Shaping a nanobody against ZapD

A methionine projects from a helix of the target, the cell division protein ZapD from Idiomarina, with leucines and aromatic residues nearby and charged side chains around them. The binder is a 124-residue nanobody. Every structure and binding effect described here is predicted, and nothing has been measured.

Target sequence: MSEPVPYVIFEYPLQERFRTYLRLEQGFQQIQTPLDGTDQQALPFFNALFGLLELFERFDLKTELNRDLDAQKQFVQQWARHPQVDKDMVALLLERLAQAQDQLTEGAISIRTLKDEPFLAGMKQRFSQPGCQALFDLPQLQTWLSQSSASQLAHQQQWLAQVSSYQQALSQLLSLLRERAPFETVQTKKGFWQESTDPLAILRMRIPTSDSVYPVVSGHRQRFTIRLMSLTQGQSNAYSHDLEFQLARCYEQ

Starting nanobody: DVQLVESGGGLVQPGGSLRLSCAASGFDTSVLAMGWFRQAPGKEREFIGAILVSEGSTYYAVSEKGRFTISRDNSKNTLYLQMNSLRPEDTAVYYCAALGTYRGGGRTGLENYWGQGTLVTVSS

Backbone model:
Amino acid sequence: MSEPVPYVIFEYPLQERFRTYLRLEQGFQQIQTPLDGTDQQALPFFNALFGLLELFERFDLKTELNRDLDAQKQFVQQWARHPQVDKDMVALLLERLAQAQDQLTEGAISIRTLKDEPFLAGMKQRFSQPGCQALFDLPQLQTWLSQSSASQLAHQQQWLAQVSSYQQALSQLLSLLRERAPFETVQTKKGFWQESTDPLAILRMRIPTSDSVYPVVSGHRQRFTIRLMSLTQGQSNAYSHDLEFQLARCYEQ
Amino acid sequence: DVQLVESGGGLVQPGGSLRLSCAASGFDTSVLAMGWFRQAPGKEREFIGAILVSEGSTYYAVSEKGRFTISRDNSKNTLYLQMNSLRPEDTAVYYCAALGTYRGGGRTGLENYWGQGTLVTVSS
């Protein structure tokens, strides 16, 4: 009987910059939902877009992405010297990583242009005020929503294009980090796992859904604990049984 | 256990078309790229092109532009090579390859995996 117990993949960042990267990834996903002419789609879209713009202001994304992409290139280059590794396929991967880096300078300009767009700047100011996201607080949004759905989608596509170089660079970085990290079986004892290891960027935990169990991670990039919790009748309790699950260790280098 | 299985080779007349398939299975590690190579009798193995798995971007050797198209079915983990306007000099054994990661001795590394090849003969 081959298949497969239902599972959830939980991800946990073990460093602040990777926490920011995962938040950015989620924001890029959230702004992709096509607008449909209703405030039910528009309010989450603008909230996600402004959350992204705030992260772009507070985090030097260009510098950090270049540093992490360089680390990935060094990993690939180190293994390219092995006779079992085909040079043409490695060159393809390296060229793509370099292309992602080359696009970040123009991408930074595009993000600045997006941030300063008058409609968005006016809307962002109102979104930053607590409790000011109802339609009566947002007459600019109500007016904007009176445009056709096609016009709204066209604006959305234009704004998405202005963040696309950063979205693509981040996607390449995270994809490579995840793809480099195989899932390996671990056995918790009374719901507890502890480990010391080389510096990690992200932990990925593939856990069966059968007992409504979720992991709580604590520690830092070189030493972490995973404690399993059970959600029973809406309350979280320590899961005190042994459980086998799959762990992937995404190393930063 | 990693396996790459090519299919779709055979005899075809000049000017004809052929589509090769490569089914990939058994990867406990991640696959970063997949590609096609060929080896004609008496010649060295030559790169045709590859696809980056995460992006779906394709790249071709300069010499093969325009007649060959690489695509991938993400849901089935199957790589394709569509070959058009075939010529007798395209006669070769065609190989599927994957660039993957592995973990040995506590280290993550890169390794190429190869299929057994499928013969394509272009002849009157």
């Amino acid at each position: 009987m081959s298949e497969p117990v239902p599972y959830v993949i939980f991800e946990y960042p073990l460093q602040e910059r990777f926490r920011t990267y995962l938040r950015l990834e989620q924001g890029f996903q959230q702004i992709q939902t096509p607008l449909d002419g209703t405030d039910q789609q528009a309010l989450p879209f603008f909230n996600a877009l402004f959350g992204l713009l705030e992260l772009f202001e507070r985090f030097d994304l260009k510098t950090e992405l270049n540093r992490d992409l360089d680390a990935q290139k060094q990993f690939v280059q180190q293994w390219a010297r092995h006779p079992q590794v085909d040079k043409d396929m490695v060159a393809l991967l390296l060229e793509r990583l370099a292309q992602a880096q080359d696009q970040l300078t123009e991408g930074a300009i595009s993000i600045r242009t997006l941030k300063d767009e008058p409609f968005l700047a006016g809307m962002k100011q109102r979104f930053s005020q607590p409790g000011c996201q109802a339609l009566f607080d947002l007459p600019q949004l109500q007016t904007w929503l009176s445009q056709s759905s096609a016009s709204q989608l066209a604006h959305q596509q234009q704004w998405l294009a202005q963040v696309s170089s950063y979205q693509q660079a981040l996607s390449q970085l995270l994809s490579l980090l995840r793809e480099r990290a195989p899932f390996e079986t671990v056995q918790t004892k009374k719901g507890f796992w502890q480990e010391s290891t080389d510096p990690l960027a992200i932990l990925r935990m593939r856990i069966p859904t059968s007992d409504s169990v979720y992991p709580v991670v604590s520690g830092h990039r070189q030493r972490f604990t995973i404690r399993l919790m059970s959600l029973t009748q809406g309350q979280s309790n320590a899961y005190s049984h042994d459980l086998e699950f799959q762990l992937a260790r995404c190393y930063e280098q | 256990d990693v396996q790459l299985v090519e299919s779709g080779g055979g005899l075809v007349q000049p000017g004809g078309s052929l589509r090769l398939s490569c089914a990939a299975s058994g990867f406990d590690t991640s696959v970063l790229a997949m590609g096609w190579f060929r080896q004609a009798p008496g010649k060295e193995r030559e790169f045709i092109g590859a696809i980056l798995v995460s992006e779906g971007s394709t790249y071709y050797a300069v010499s093969e532009k325009g007649r060959f198209t690489i695509s991938r079915d993400n849901s089935k983990n199957t790589l394709y090579l569509q070959m058009n306007s075939l010529r007798p000099e395209d006669t070769a054994v065609y190989y599927c390859a994957a660039l993957g990661t592995y973990r040995g001795g506590g280290r993550t590394g890169l390794e190429n995996y190869w299929g057994q090849g499928t013969l394509v003969t272009v002849s009157s």

Numbering is sequential along each chain, with no antibody scheme, which makes that methionine M89. All mutations are in the binder, and each variant is compared with the working design, the best so far.

1. The first variant combines S57M in CDR2 with L99Y and Y102T in CDR3. L99 rests against target M89 and V90, S57 grazes target R96, and Y102 has no steady partner. Predicted affinity falls sharply, so the starting design stays. The variant cannot be placed with confidence. Tyrosine may be too bulky beside M89, but the three effects cannot be separated.

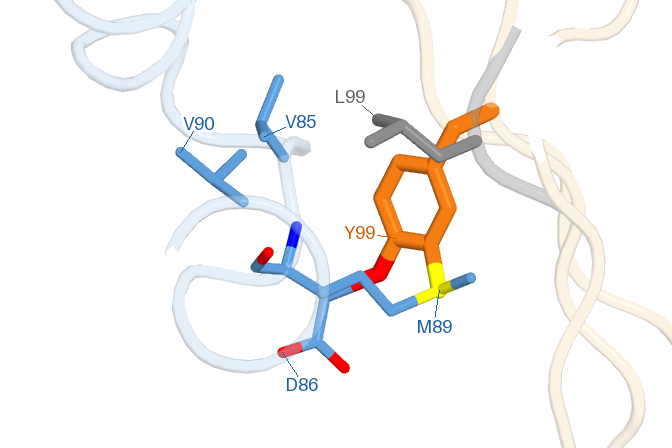
L99Y is shown with the old side chain in gray, the new one in orange, and target V85, D86, M89 and V90 in blue. The close-ups each come from a single predicted structure, whose polar contacts are dashed; a bond that most other predictions lack is treated as absent in the text.

2. E55D shortens a CDR2 glutamate that forms a salt bridge with target R96 and a hydrogen bond to target Q172. Predicted affinity rises, and this becomes the working design. Aspartate keeps both interactions, and binder S54 gains a hydrogen bond to Q172. A shorter side chain probably lets the loop settle more comfortably.

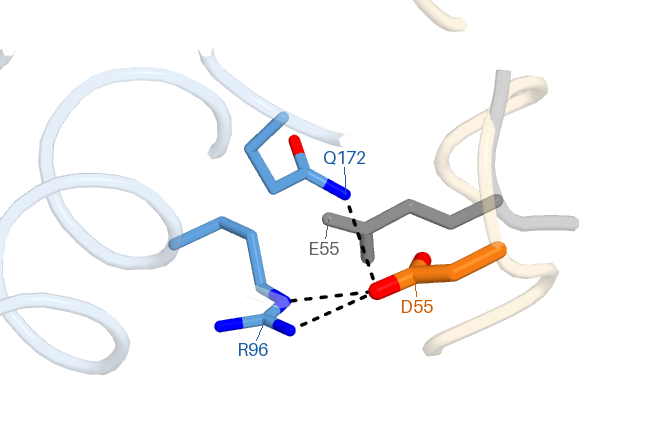
E55D is shown with target R96 and Q172.

3. A97R replaces an alanine at the base of CDR3 that just brushes target M89. The calculation strongly disfavors it, and alanine stays. No reliable pose emerges, plausibly because a long, charged side chain has neither room nor enough water beside the methionine.

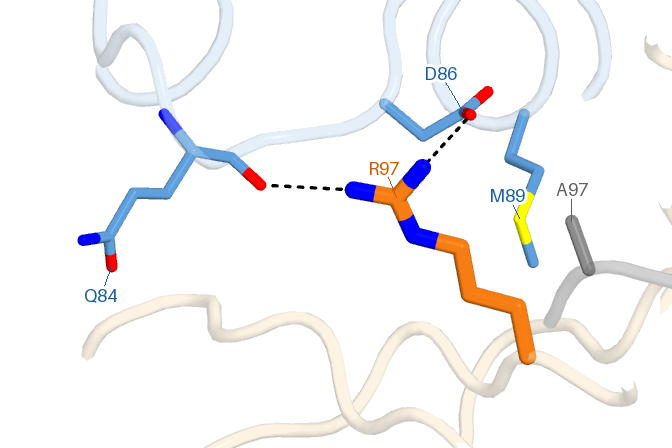
A97R appears with target Q84, D86 and M89.

4. G35Y puts an aromatic ring on a CDR1 glycine that also lies at the edge of target M89. This variant ranks far lower and is dropped. Its placement is uncertain, but the ring may take up space that the target helix needs.

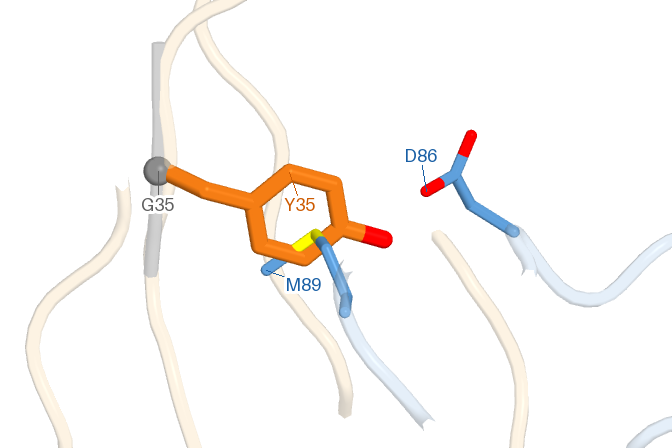
G35Y is laid onto the earlier design's pose, beside target D86 and M89.

5. T29V in CDR1 comes with S54T in CDR2. T29 hardly reaches target E179, while S54 hydrogen-bonds to target Q172. Predicted affinity increases, and both mutations carry forward. V29 skims target P182. T54 keeps the Q172 bond, although binder D55 loses its own, and adds packing and a backbone hydrogen bond with target S175. Threonine's extra methyl group may improve the fit, though neither mutation is tested alone.

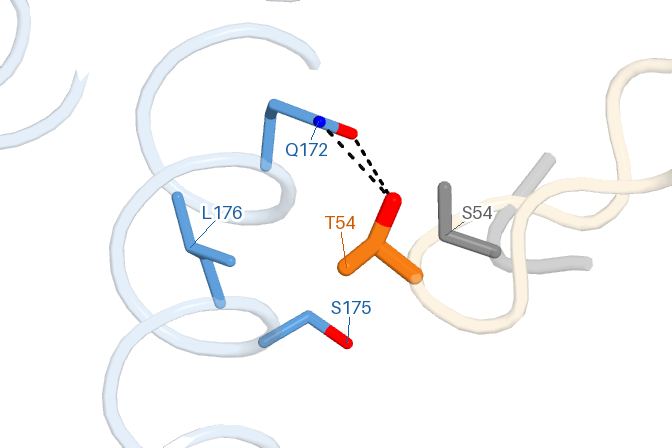
S54T is shown with target Q172, S175 and L176.

6. L32R changes a CDR1 leucine that lies against target L93, L176 and E179. The change is computed to be highly unfavorable, and leucine is retained. There is no trustworthy pose to inspect. Arginine could in principle pair with E179, but burying its charge between two leucines likely costs more.

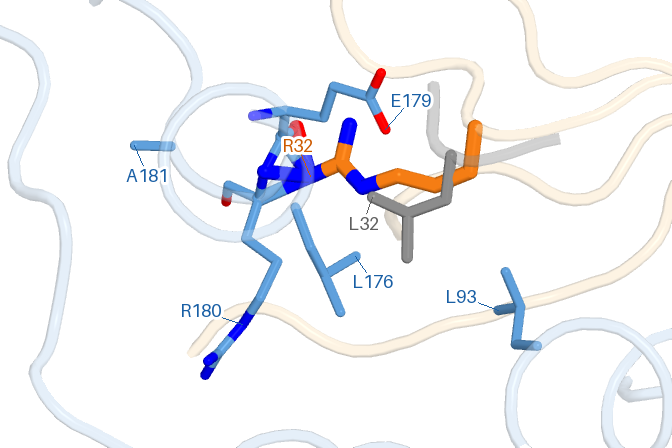
L32R appears among target L93, L176, E179 and R180.

7. M34F and L52F introduce two phenylalanines. M34 in CDR1 has only glancing contact with target M89, whereas L52 in CDR2 covers target L92, L93 and R96. Predicted affinity is essentially unchanged, and the working design stands. Each ring meets the same residues as its predecessor, while binder T54 trades its Q172 and S175 hydrogen bonds for one to target E179. Gains and losses may simply balance.

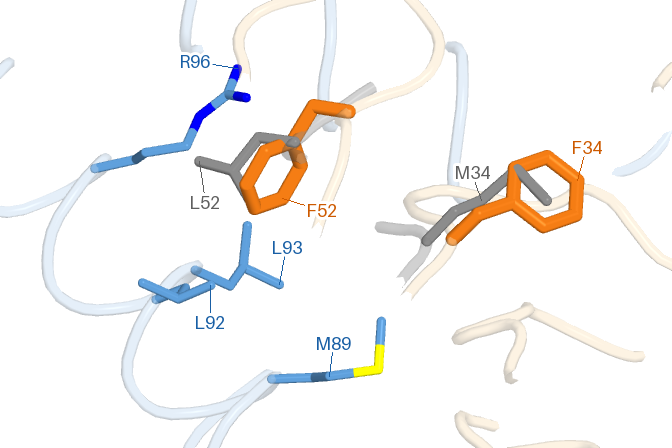
L52F and M34F are shown with target M89, L92, L93 and R96.

8. D55E restores glutamate in place of the aspartate paired with target R96. The variant ranks lower, so D55 remains. Glutamate keeps the salt bridge and reaches target Q172, but binder T54 loses its hydrogen bonds to target Q172 and S175. As variant 2 suggests, extra length here seems to disturb the neighboring residue.

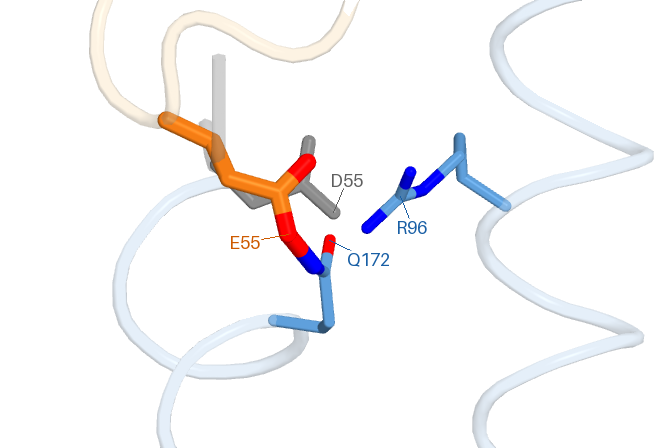
D55E appears with target R96 and Q172.

9. A33I, L52F and T101A alter all three CDRs. A33 scarcely meets target M89, L52 sits on target L92, L93 and R96, and T101 leans on target R180 and hydrogen-bonds to its backbone. The calculation favors the combination, which becomes the working design. I33 now packs against M89 and L93, F52 keeps the leucine's partners, and A101 touches R180 without the hydrogen bond. Since L52F brings no net gain in variant 7, the new hydrophobic contact from I33 is a likely contributor, though it is not isolated.

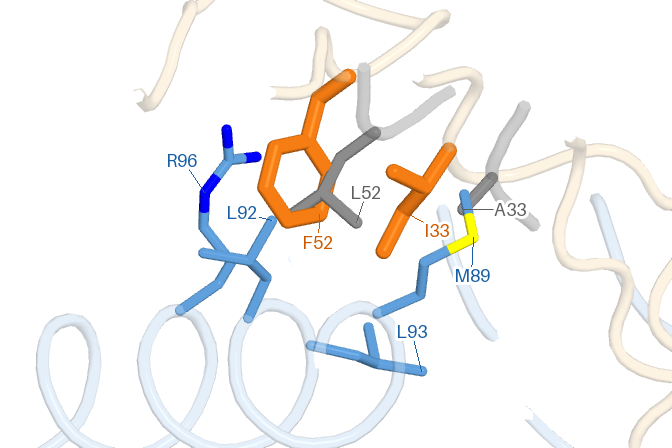
L52F and A33I are shown with target M89, L92, L93 and R96.

10. Y59F in CDR2 accompanies L110Y and N112Q in CDR3. Y59 contacts target L92, L110 nestles against target F75 and W79, and N112 hydrogen-bonds to the backbone of target D86. Predicted affinity decreases, and none is kept. Yet those contacts all persist, with Y110 also reaching target V76, A80 and L93, and Q112 adding target V85. The contacts do not explain the decrease.

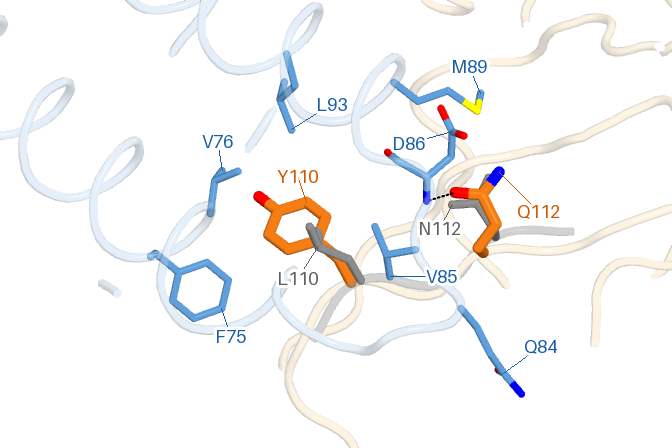
L110Y and N112Q appear with target F75, V76, V85, D86 and L93.

11. S30H enlarges a CDR1 serine that lightly touches target E179, and N112Y replaces the asparagine bonded to the target's D86 backbone. The pair is disfavored by the calculation and set aside. H30 packs against E179, and Y112 spreads over target W79, V85, D86 and M89. However, the D86 hydrogen bond disappears and binder L99 loses contact with M89, which may outweigh the added packing.

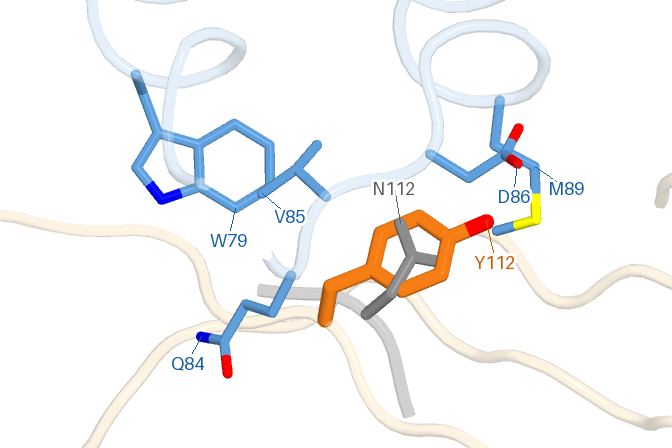
N112Y is shown with target W79, V85, D86 and M89.

12. D55G removes the side chain paired with target R96, while N112T changes the asparagine at target D86. Predicted affinity rises, and both enter the working design. G55 has no steady contact. T112 keeps the D86 hydrogen bond, packs against target V85 and adds a backbone-to-backbone hydrogen bond with target Q84. That fit may compensate for the lost salt bridge, or glycine may itself relax CDR2.

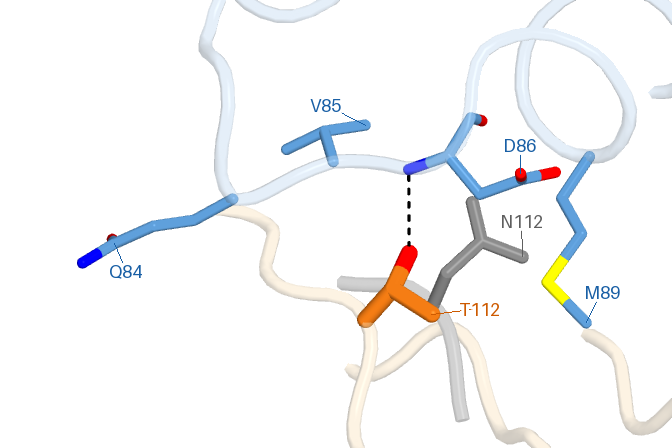
N112T appears with target Q84, V85, D86 and M89.

13. Y102F strips the hydroxyl from a CDR3 tyrosine on the fringe of target W79 and P182. The variant ranks about the same, and tyrosine stays. F102 settles against W79, but the hydroxyl apparently matters little here.

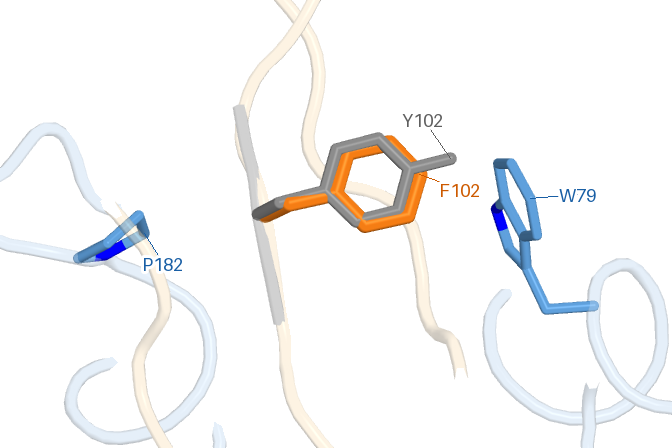
Y102F is shown with target W79 and P182.

14. D28N neutralizes a CDR1 aspartate close to the like-charged target E184, and T108G removes a CDR3 side chain resting on target F75 and R180. Predicted affinity holds roughly level, so neither is adopted. N28 still touches E184 without the repulsion, while G108 only grazes target F75 and W79. Electrostatic relief may offset lost packing.

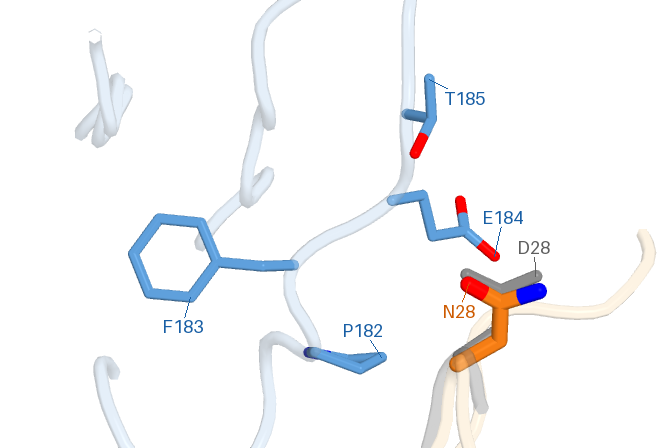
D28N appears with target P182, F183, E184 and T185.

The best design overall is variant 12, carrying T29V, A33I, L52F, S54T, E55G, T101A and N112T. It ranks far higher than the start, and its interface is predicted with confidence.

Final nanobody: DVQLVESGGGLVQPGGSLRLSCAASGFDVSVLIMGWFRQAPGKEREFIGAIFVTGGSTYYAVSEKGRFTISRDNSKNTLYLQMNSLRPEDTAVYYCAALGAYRGGGRTGLETYWGQGTLVTVSS

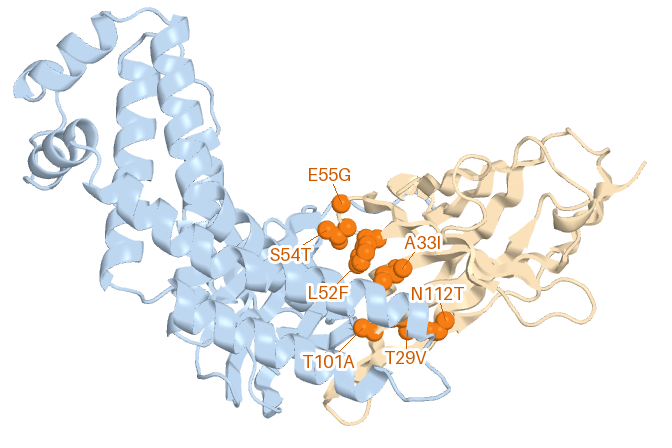
The final complex is shown with the target in pale blue, the binder in pale orange, and side chains that differ from the start as orange spheres.

Against this target, the predictions favor a hydrophobic center: binder I33 and L99 on target M89, F52 or leucine on target L92 and L93, and L110 on target F75 and W79. Around it they favor compact polar residues, with binder T112 along the target's Q84 to D86 loop and T54 hydrogen-bonded, in the final model, to target E179. Binder R103 forms salt bridges with target E184 and E195, although no variant tests it. At binder position 55, aspartate or glycine is preferred to glutamate, and the salt bridge to target R96 appears dispensable.

The predictions disfavor tyrosine at binder position 35 and arginine at 32 or 97, all near the hydrophobic center. Variants with larger residues at 99 or 112 also rank lower, though always alongside other mutations. A close fit around target M89 appears to count for more than added bulk.